Shaping a nanobody against a bacterial thioesterase domain

A phenylalanine sits on a helix of this bacterial thioesterase domain-containing protein, directly after another phenylalanine and about a turn beyond two acidic residues. That meeting of oily rings and negative charge gives a nanobody very different kinds of chemistry to work with. All structures and binding effects described here are computed, not measured, and may be mistaken.

The target sequence: MPTIRVDEGYAEVVIAVRHDFLHAAGAVHGAVYFKALDDAAFFAVNSLVNDVFVLTVSFNIYLTRPISGGEMKATGQVVHRSQRLFIAQSRLLDSDGREIAWGSGTYMRSAIPLSPEVGYE

The starting nanobody: EVQLVESGGGLVQAGGSLGLSCSASGLDFNVNYMGWYRQAPGKQREFVARIRHSGGAKYADTVKGRFTISRDNAKNTVYLQMNSLKPEDTAVYYCSSLDPRGGEYWGQGTLVTVSS

Backbone model:
């Protein structure tokens, strides 16, 4: 279970590397990098939206260094907002603070309220 | 694993007050919406109140001004203070948690009975 911290327009996601994240060459699979980066950017955007679900529209990712153990820390920051559209950037760091990936994403307000399924108003 | 445990239910006379609490574990209290729903016999479960981590609260019209939701982030606990209770508030009250990515979690419920 990742640890998540959220401030207004900002988020951090910390994930311990598990053995089952590794592919046959012994490094963390790219899908795990993406999940961490997208989550950090998403929660940064979600911190600014209090009534509806937020959807990822697109995400560009750059994997710059392999990692096989320790922790990954993703940081996400909203860099643009309008009525329905948000752009956020995120960085992924290893335990030593070295950048191992980064990306940017576009997020939009949905029409789907954040209320749980029963009793939606 | 996610656990939501409600407590505080019971029998109360109309006009009285009752406080409910919900202890949460296995989830990140910083991002999840916490809330209360209720289900009276023979009726659909209905929204009562919800609260963001930052403290912003929303209420059903039928309980506004009488019920107050609050949270203690240090204790991973959400509360529902129910005042001016009416017989129509009789229901099983469920604690809920909504992950912004779509995960939904429910407690087992606590019965509140309001007698006339």
């Amino acid at each position: 279970m990742p640890t998540i911290r959220v401030d207004e327009g900002y988020a951090e996601v910390v994930i311990a590397v598990r053995h089952d994240f590794l592919h046959a060459a012994g490094a963390v699979h790219g899908a795990v990098y993406f999940k961490a980066l997208d989550d950090a950017a998403f929660f940064a955007v979600n911190s600014l939206v209090n009534d509806v679900f937020v959807l990822t529209v697109s995400f560009n990712i750059y994997l710059t260094r392999p990692i096989s153990g320790g922790e990954m820390k993703a940081t996400g920051q909203v860099v643009h907002r309008s009525q329905r559209l948000f752009i956020a950037q995120s960085r992924l760091l290893d335990s030593d603070g070295r950048e191992i990936a980064w990306g940017s994403g576009t997020y939009m307000r949905s029409a789907i309220p954040l209320s749980p399924e029963v009793g939606y108003e | 694993e996610v656990q939501l445990v409600e407590s505080g239910g019971g029998l109360v006379q109309a006009g009285g007050s009752l406080g409910l609490s919900c202890s949460a574990s296995g989830l990140d209290f910083n991002v999840n919406y916490m809330g209360w729903y209720r289900q009276a016999p023979g009726k659909q479960r209905e929204f009562v109140a919800r609260i963001r981590h930052s403290g912003g609260a929303k209420y059903a019209d039928t309980v506004k001004g009488r019920f107050t939701i609050s949270r203690d982030n240090a204790k991973n606990t959400v509360y529902l203070q129910m005042n001016s209770l009416k017989p129509e508030d009789t229901a099983v009250y469920y604690c809920s948690s909504l992950d912004p990515r779509g995960g939904e979690y429910w407690g087992q419920g606590t019965l509140v009975t309001v007698s006339s």

Residues are numbered sequentially along each chain, without an antibody numbering scheme. Replacements always refer to the nanobody, whose three binding loops are CDR1, CDR2 and CDR3. Each design is compared with the working design, the most favorable one up to that point. At first this is the starting nanobody, which cannot be placed on the target with confidence.

1. With H53W in CDR2, the modelled interaction gets stronger. The nanobody now has a defined position, with its Trp53 lying against the target's Val6, Asp7 and Ser47. The broad indole ring probably bridges the strand and helix here better than the smaller histidine can. This becomes the working design.

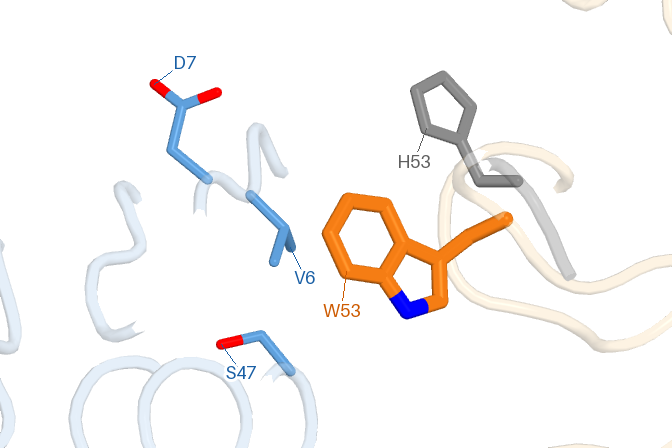
H53W beside the target's Val6, Asp7 and Ser47, with the old side chain in gray, the new one in orange and target residues in blue. Here and below, any dashes link polar atoms that lie close in one sampled model; the text follows the consensus of the predictions, so the two can differ.

2. V31Y in CDR1 is predicted to diminish binding sharply. The nanobody's Val31 rests against the target's Ile4 and Phe43, the second of the paired phenylalanines, whereas the tyrosine version has no dependable placement. A long ring with a polar tip may not fit this hydrophobic spot. Valine stays.

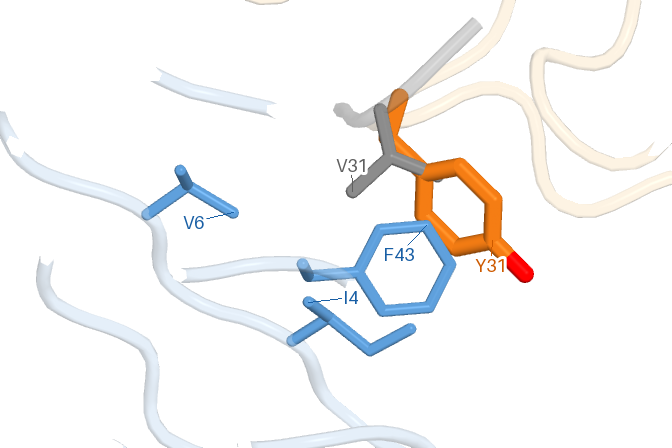
V31Y with the target's Ile4, Val6 and Phe43.

3. The CDR1 pair D28N/V31I improves predicted binding. The nanobody's Asn28 keeps the aspartate's contact with the target's Ile4 and adds Met1, while Ile31 meets Ile4 and Phe43 just as valine does. Shedding a charge beside nonpolar residues could help, as could an extra carbon at position 31, but the two effects cannot be separated. Both replacements are kept.

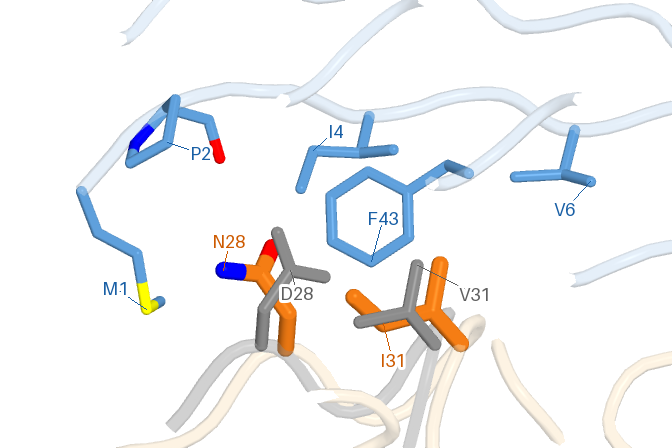
D28N/V31I with the target's Met1, Pro2, Ile4, Val6 and Phe43.

4. I31R is far inferior by the computed score. Isoleucine's fit against the target's Ile4 and Phe43 gives way to an uncertain complex. Arginine is long and charged, and its result, together with tyrosine's, suggests that this spot prefers a compact hydrocarbon side chain. Ile31 remains.

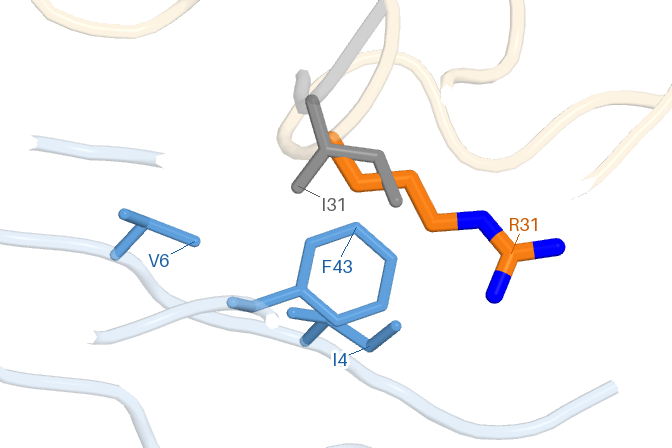
I31R near the target's Ile4, Val6 and Phe43.

5. After R101H in CDR3, the modelled interaction gets much weaker. The nanobody's Arg101 forms salt bridges with the target's Asp38 and Asp39 and leans against Phe42, despite the like charge of the target's Lys35 nearby. With histidine, no reliable binding geometry emerges, probably because it is shorter and mostly uncharged. The arginine is retained.

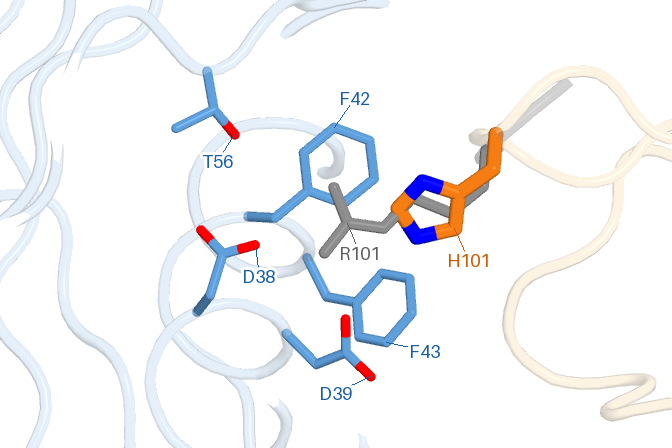
R101H with the target's Asp38, Asp39, Phe42, Phe43 and Thr56.

6. W53H restores the original CDR2 residue, and predicted binding is reduced. Tryptophan covers the target's Val6, Asp7 and Ser47, but histidine holds no lasting contact. The larger ring therefore seems to matter even with the revised CDR1, and the working design keeps it.

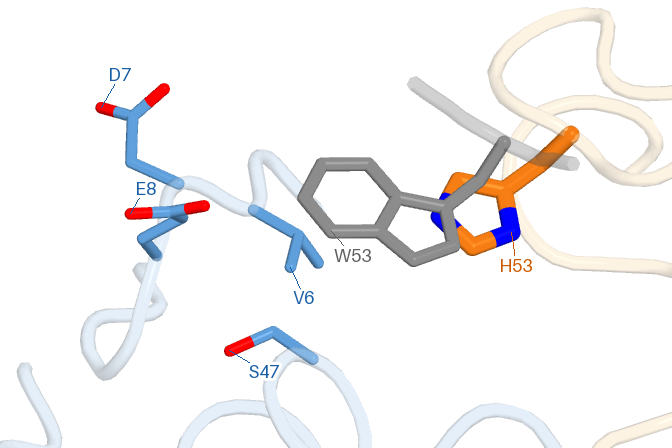
W53H beside the target's Val6, Asp7, Glu8 and Ser47.

7. R101I is predicted to diminish binding greatly. The nanobody no longer settles convincingly on the target. Isoleucine might suit the target's Phe42, but it cannot replace arginine's salt bridges to Asp38 and Asp39, so hydrophobic character alone appears insufficient. Arg101 stays.

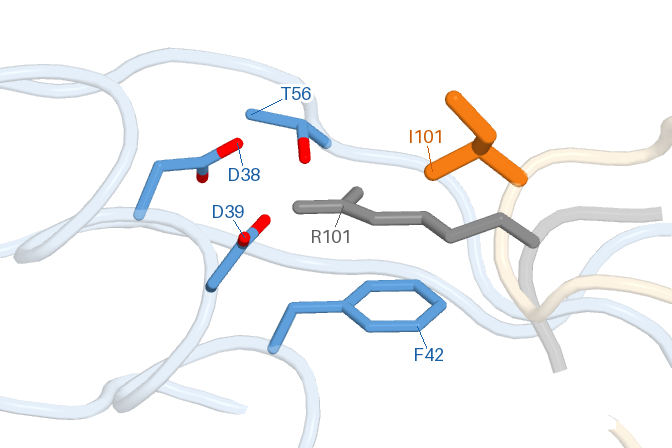
R101I with the target's Asp38, Asp39, Phe42 and Thr56.

8. D99A in CDR3 leaves predicted binding essentially unchanged. The nanobody's Asp99 only grazes the target's Phe53, and alanine has no persistent partner. The aspartate seems to contribute little, and simply removing its charge brings no clear benefit. The replacement is not adopted.

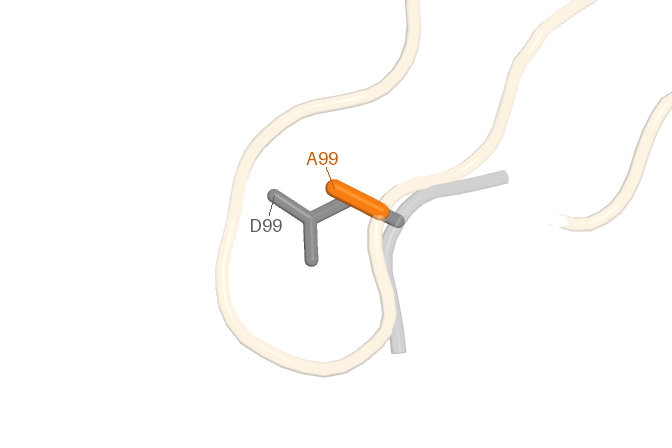
D99A, with no target residue near enough to be drawn.

9. G35L/L98I, spanning CDR1 and CDR3, is about level by the computed score. Nanobody position 35 makes no stable contact as either glycine or leucine. At position 98, leucine touches the target's Phe53 and Leu114, while isoleucine keeps only Phe53. Either both replacements matter little here or their effects offset each other. Neither is carried forward.

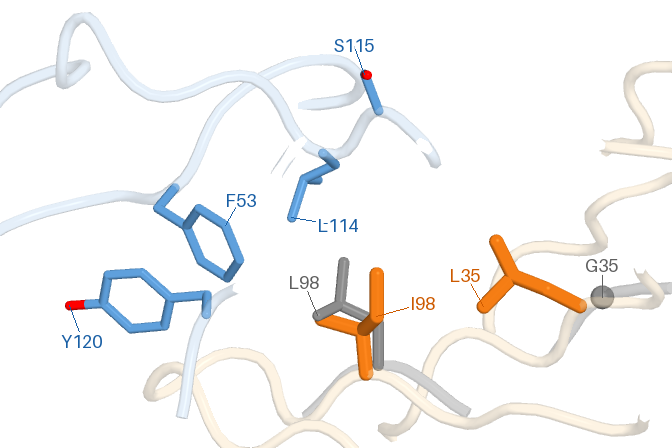
G35L/L98I with the target's Phe53, Leu114, Ser115 and Tyr120.

10. With G102V in CDR3, the modelled interaction gets weaker. Glycine's faint contact with the target's Phe53 disappears, although the nanobody's Arg101 gains one with Phe43. These shifts do not explain the decline well. One possibility is that the loop needs a backbone shape that comes easily only to glycine. Gly102 is kept.

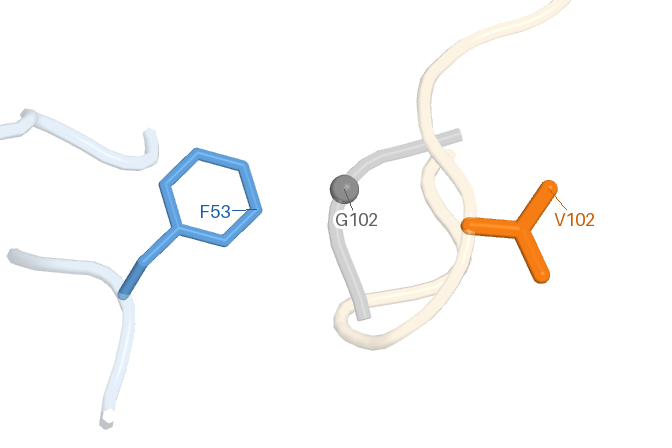
G102V beside the target's Phe53.

11. Predicted binding is greatly reduced by R101Y. Tyrosine could in principle stack with the target's Phe42 and donate a hydrogen bond, yet the complex is left without a trustworthy arrangement. Histidine, isoleucine and tyrosine all lack arginine's long reach to a positive charge, which points to the salt bridges with the target's Asp38 and Asp39 as the important feature. Arginine again remains.

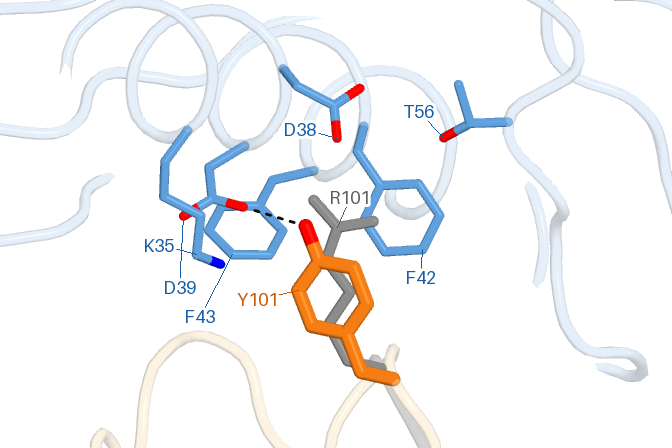
R101Y among the target's Lys35, Asp38, Asp39, Phe42, Phe43 and Thr56.

12. Y33W in CDR1 makes no appreciable difference to predicted binding. The nanobody's Tyr33 hydrogen-bonds to the backbone of the target's Val49 and touches Leu114. Tryptophan gives up that bond, keeps Leu114 and adds contact with the target's Asn50, in what looks like an even trade. The working design stays with tyrosine.

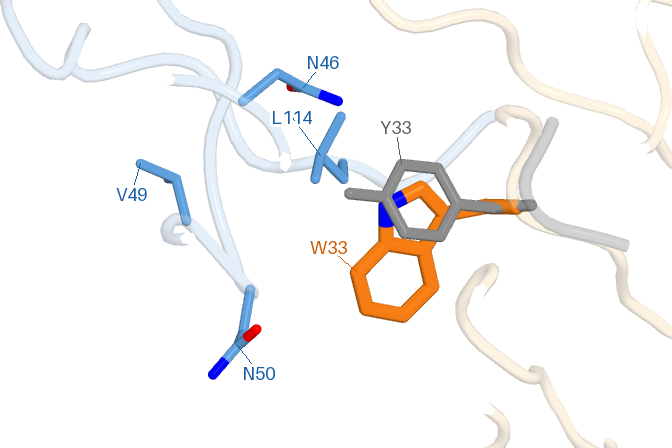
Y33W with the target's Asn46, Val49, Asn50 and Leu114.

13. With D99S, the modelled interaction stays about the same. Serine, like aspartate, merely brushes the target's Phe53. As with alanine, a small neutral side chain seems to find nothing useful within reach, and the replacement is set aside.

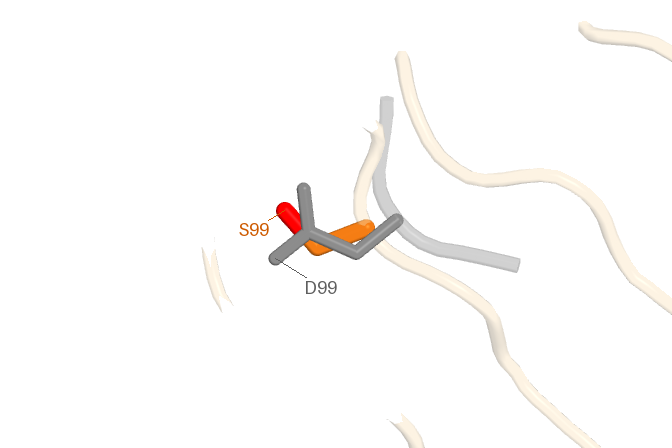
D99S, with no target residue in drawing range.

14. D99H is predicted to boost binding. In place of aspartate's glancing contact with the target's Phe53, histidine settles against Phe43, which the nanobody's Ile31 also touches. Since alanine and serine make no difference, the gain probably comes from the ring reaching an aromatic partner rather than from the loss of charge. His99 joins the working design.

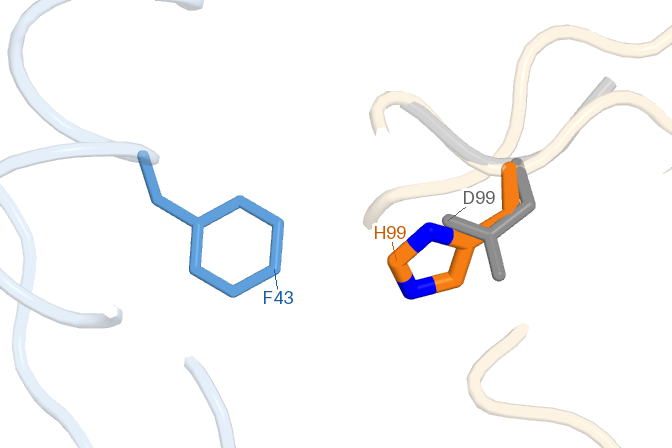
D99H next to the target's Phe43.

15. R52N in CDR2 is far superior by the computed score. The nanobody's Arg52 hydrogen-bonds to the target's Ser47 backbone and to Asn50, and also lies against the latter, whereas asparagine only skims Asn50. The gains come elsewhere, in the nanobody's framework: Tyr37 meets the target's Gly119, Gln44 meets Val118, and Phe47 meets Ser115. The shorter side chain may let the nanobody seat itself against the target's C-terminal loop, which would outweigh the lost local bonds. Asn52 is carried forward.

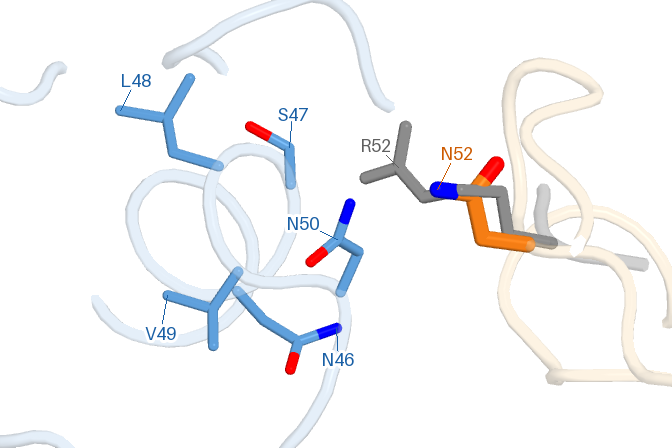
R52N with the target's Asn46, Ser47, Leu48, Val49 and Asn50.

16. W53H, now alongside His99 and Asn52, makes the modelled interaction much weaker. Tryptophan here spans the target's Val6, Asp7, Glu8 and Ser47 and hydrogen-bonds to the Ser47 backbone. Histidine still touches Ser47 and bonds to the Asn46 backbone, but leaves the other three uncovered. The nanobody's Tyr33 also loses its hydrogen bond to the target's Asn46, and Tyr37 loses its Pro116 backbone bond and Gly119 contact. Trp53 appears to position the wider interface, and it stays.

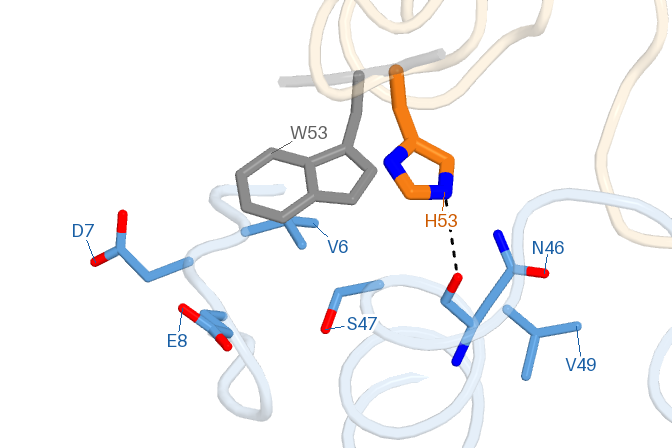
W53H with the target's Val6, Asp7, Glu8, Asn46, Ser47 and Val49.

17. L98I, this time alone, reduces predicted binding. Isoleucine keeps leucine's contacts with the target's Phe53 and Leu114 and adds Ser115 and Pro116. The nanobody's Tyr37 and Glu104 also gain contact with Pro116, and Arg101 bonds to the target's Thr56. However, Tyr37 loses its Pro116 backbone bond and Gly119 contact, and Gln44 leaves Val118. Isoleucine may disturb the framework's hold on this loop, a hold less developed when the earlier G35L/L98I pair came out level. Leu98 remains.

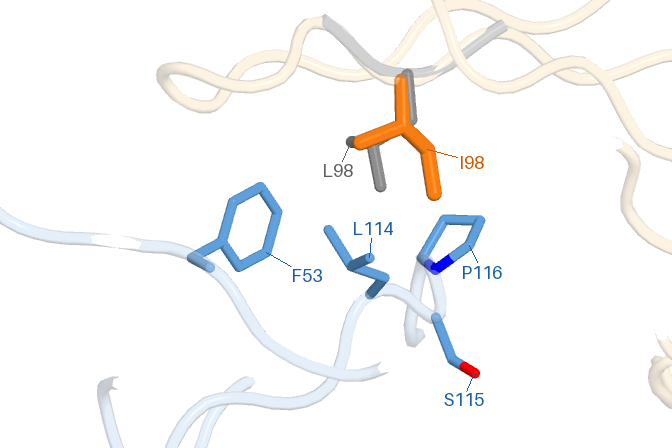
L98I beside the target's Phe53, Leu114, Ser115 and Pro116.

18. I31V/P100L, in CDR1 and CDR3, is predicted to diminish binding severely. In the working design, Ile31 touches the target's Ile4 and Phe43, and Pro100 nestles against Phe42, Phe43 and Asn46. With both replaced, the nanobody's position becomes uncertain. Valine makes the same contacts as isoleucine in an earlier design, so losing the rigid proline is the likelier cause, though this pair cannot establish that. Neither replacement is kept.

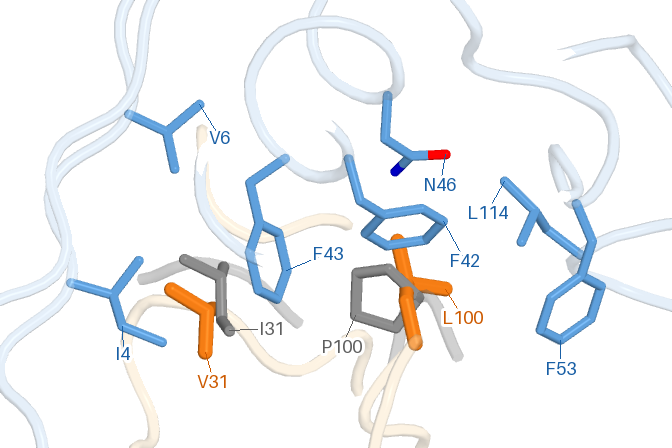
I31V/P100L with the target's Ile4, Val6, Phe42, Phe43, Asn46, Phe53 and Leu114.

19. E104Y in CDR3 is inferior by the computed score. Glutamate lies against the target's Tyr120 and hydrogen-bonds to its backbone, while tyrosine instead bonds to the Leu114 backbone and touches Pro116. The nanobody's Arg101 gains a bond to the target's Thr56, and Tyr37 gains contact with Pro116. But Tyr37 loses its Pro116 backbone bond and Gly119 contact, and the nanobody's Phe47 loses a backbone-to-backbone bond with the target's Glu117. As with L98I, new contacts seem to come at the framework's expense. Glu104 stays.

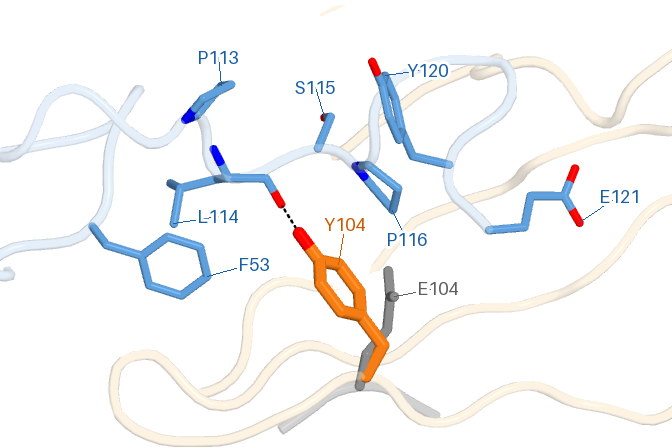
E104Y with the target's Phe53, Leu114, Ser115, Pro116 and Tyr120.

The best design overall is design 15, which carries D28N/V31I/R52N/H53W/D99H. Its predicted binding is far better than that of the starting nanobody, and its interface is modelled with confidence.

The final sequence: EVQLVESGGGLVQAGGSLGLSCSASGLNFNINYMGWYRQAPGKQREFVARINWSGGAKYADTVKGRFTISRDNAKNTVYLQMNSLKPEDTAVYYCSSLHPRGGEYWGQGTLVTVSS

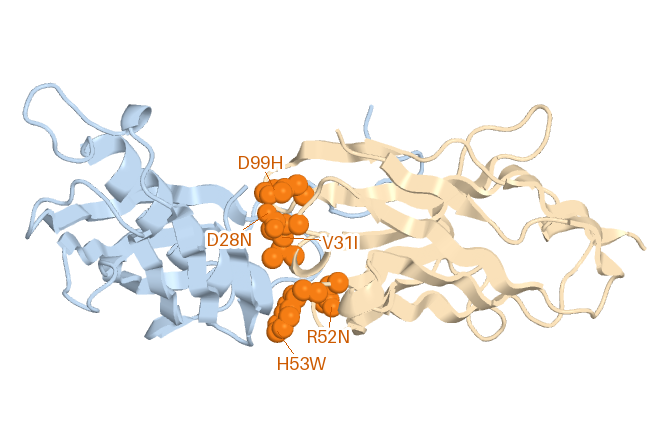
The whole final complex, with the target in pale blue, the nanobody in pale orange and side chains that differ from the start as orange spheres.

What does this target want from a binder? On its helix, the predictions favor arginine at nanobody position 101, pairing with the target's Asp38 and Asp39. The target's Phe43 is best met by a cluster: a compact hydrophobic residue at 31, a histidine ring at 99 and the proline at 100, although that proline is never replaced alone. Next door, the predictions favor tryptophan at 53, covering the target's Val6 through Glu8 and Ser47, with the short asparagine in place of arginine at 52.

The target's C-terminal loop provides the other main surface. In the final model, the nanobody's Tyr37 and Phe47 hydrogen-bond to its backbone, while Tyr33, Gln44, Arg50, Leu98, Glu104 and Trp106 add contacts between the target's Leu114 and Tyr120. Leucine at 98 and glutamate at 104 appear to preserve this arrangement.

The predictions argue against tyrosine or arginine at nanobody position 31, histidine at 53, uncharged residues at 101 and valine at 102. They also argue against chasing extra local contacts when the price is the framework's hydrogen bonds to the target's C-terminal loop.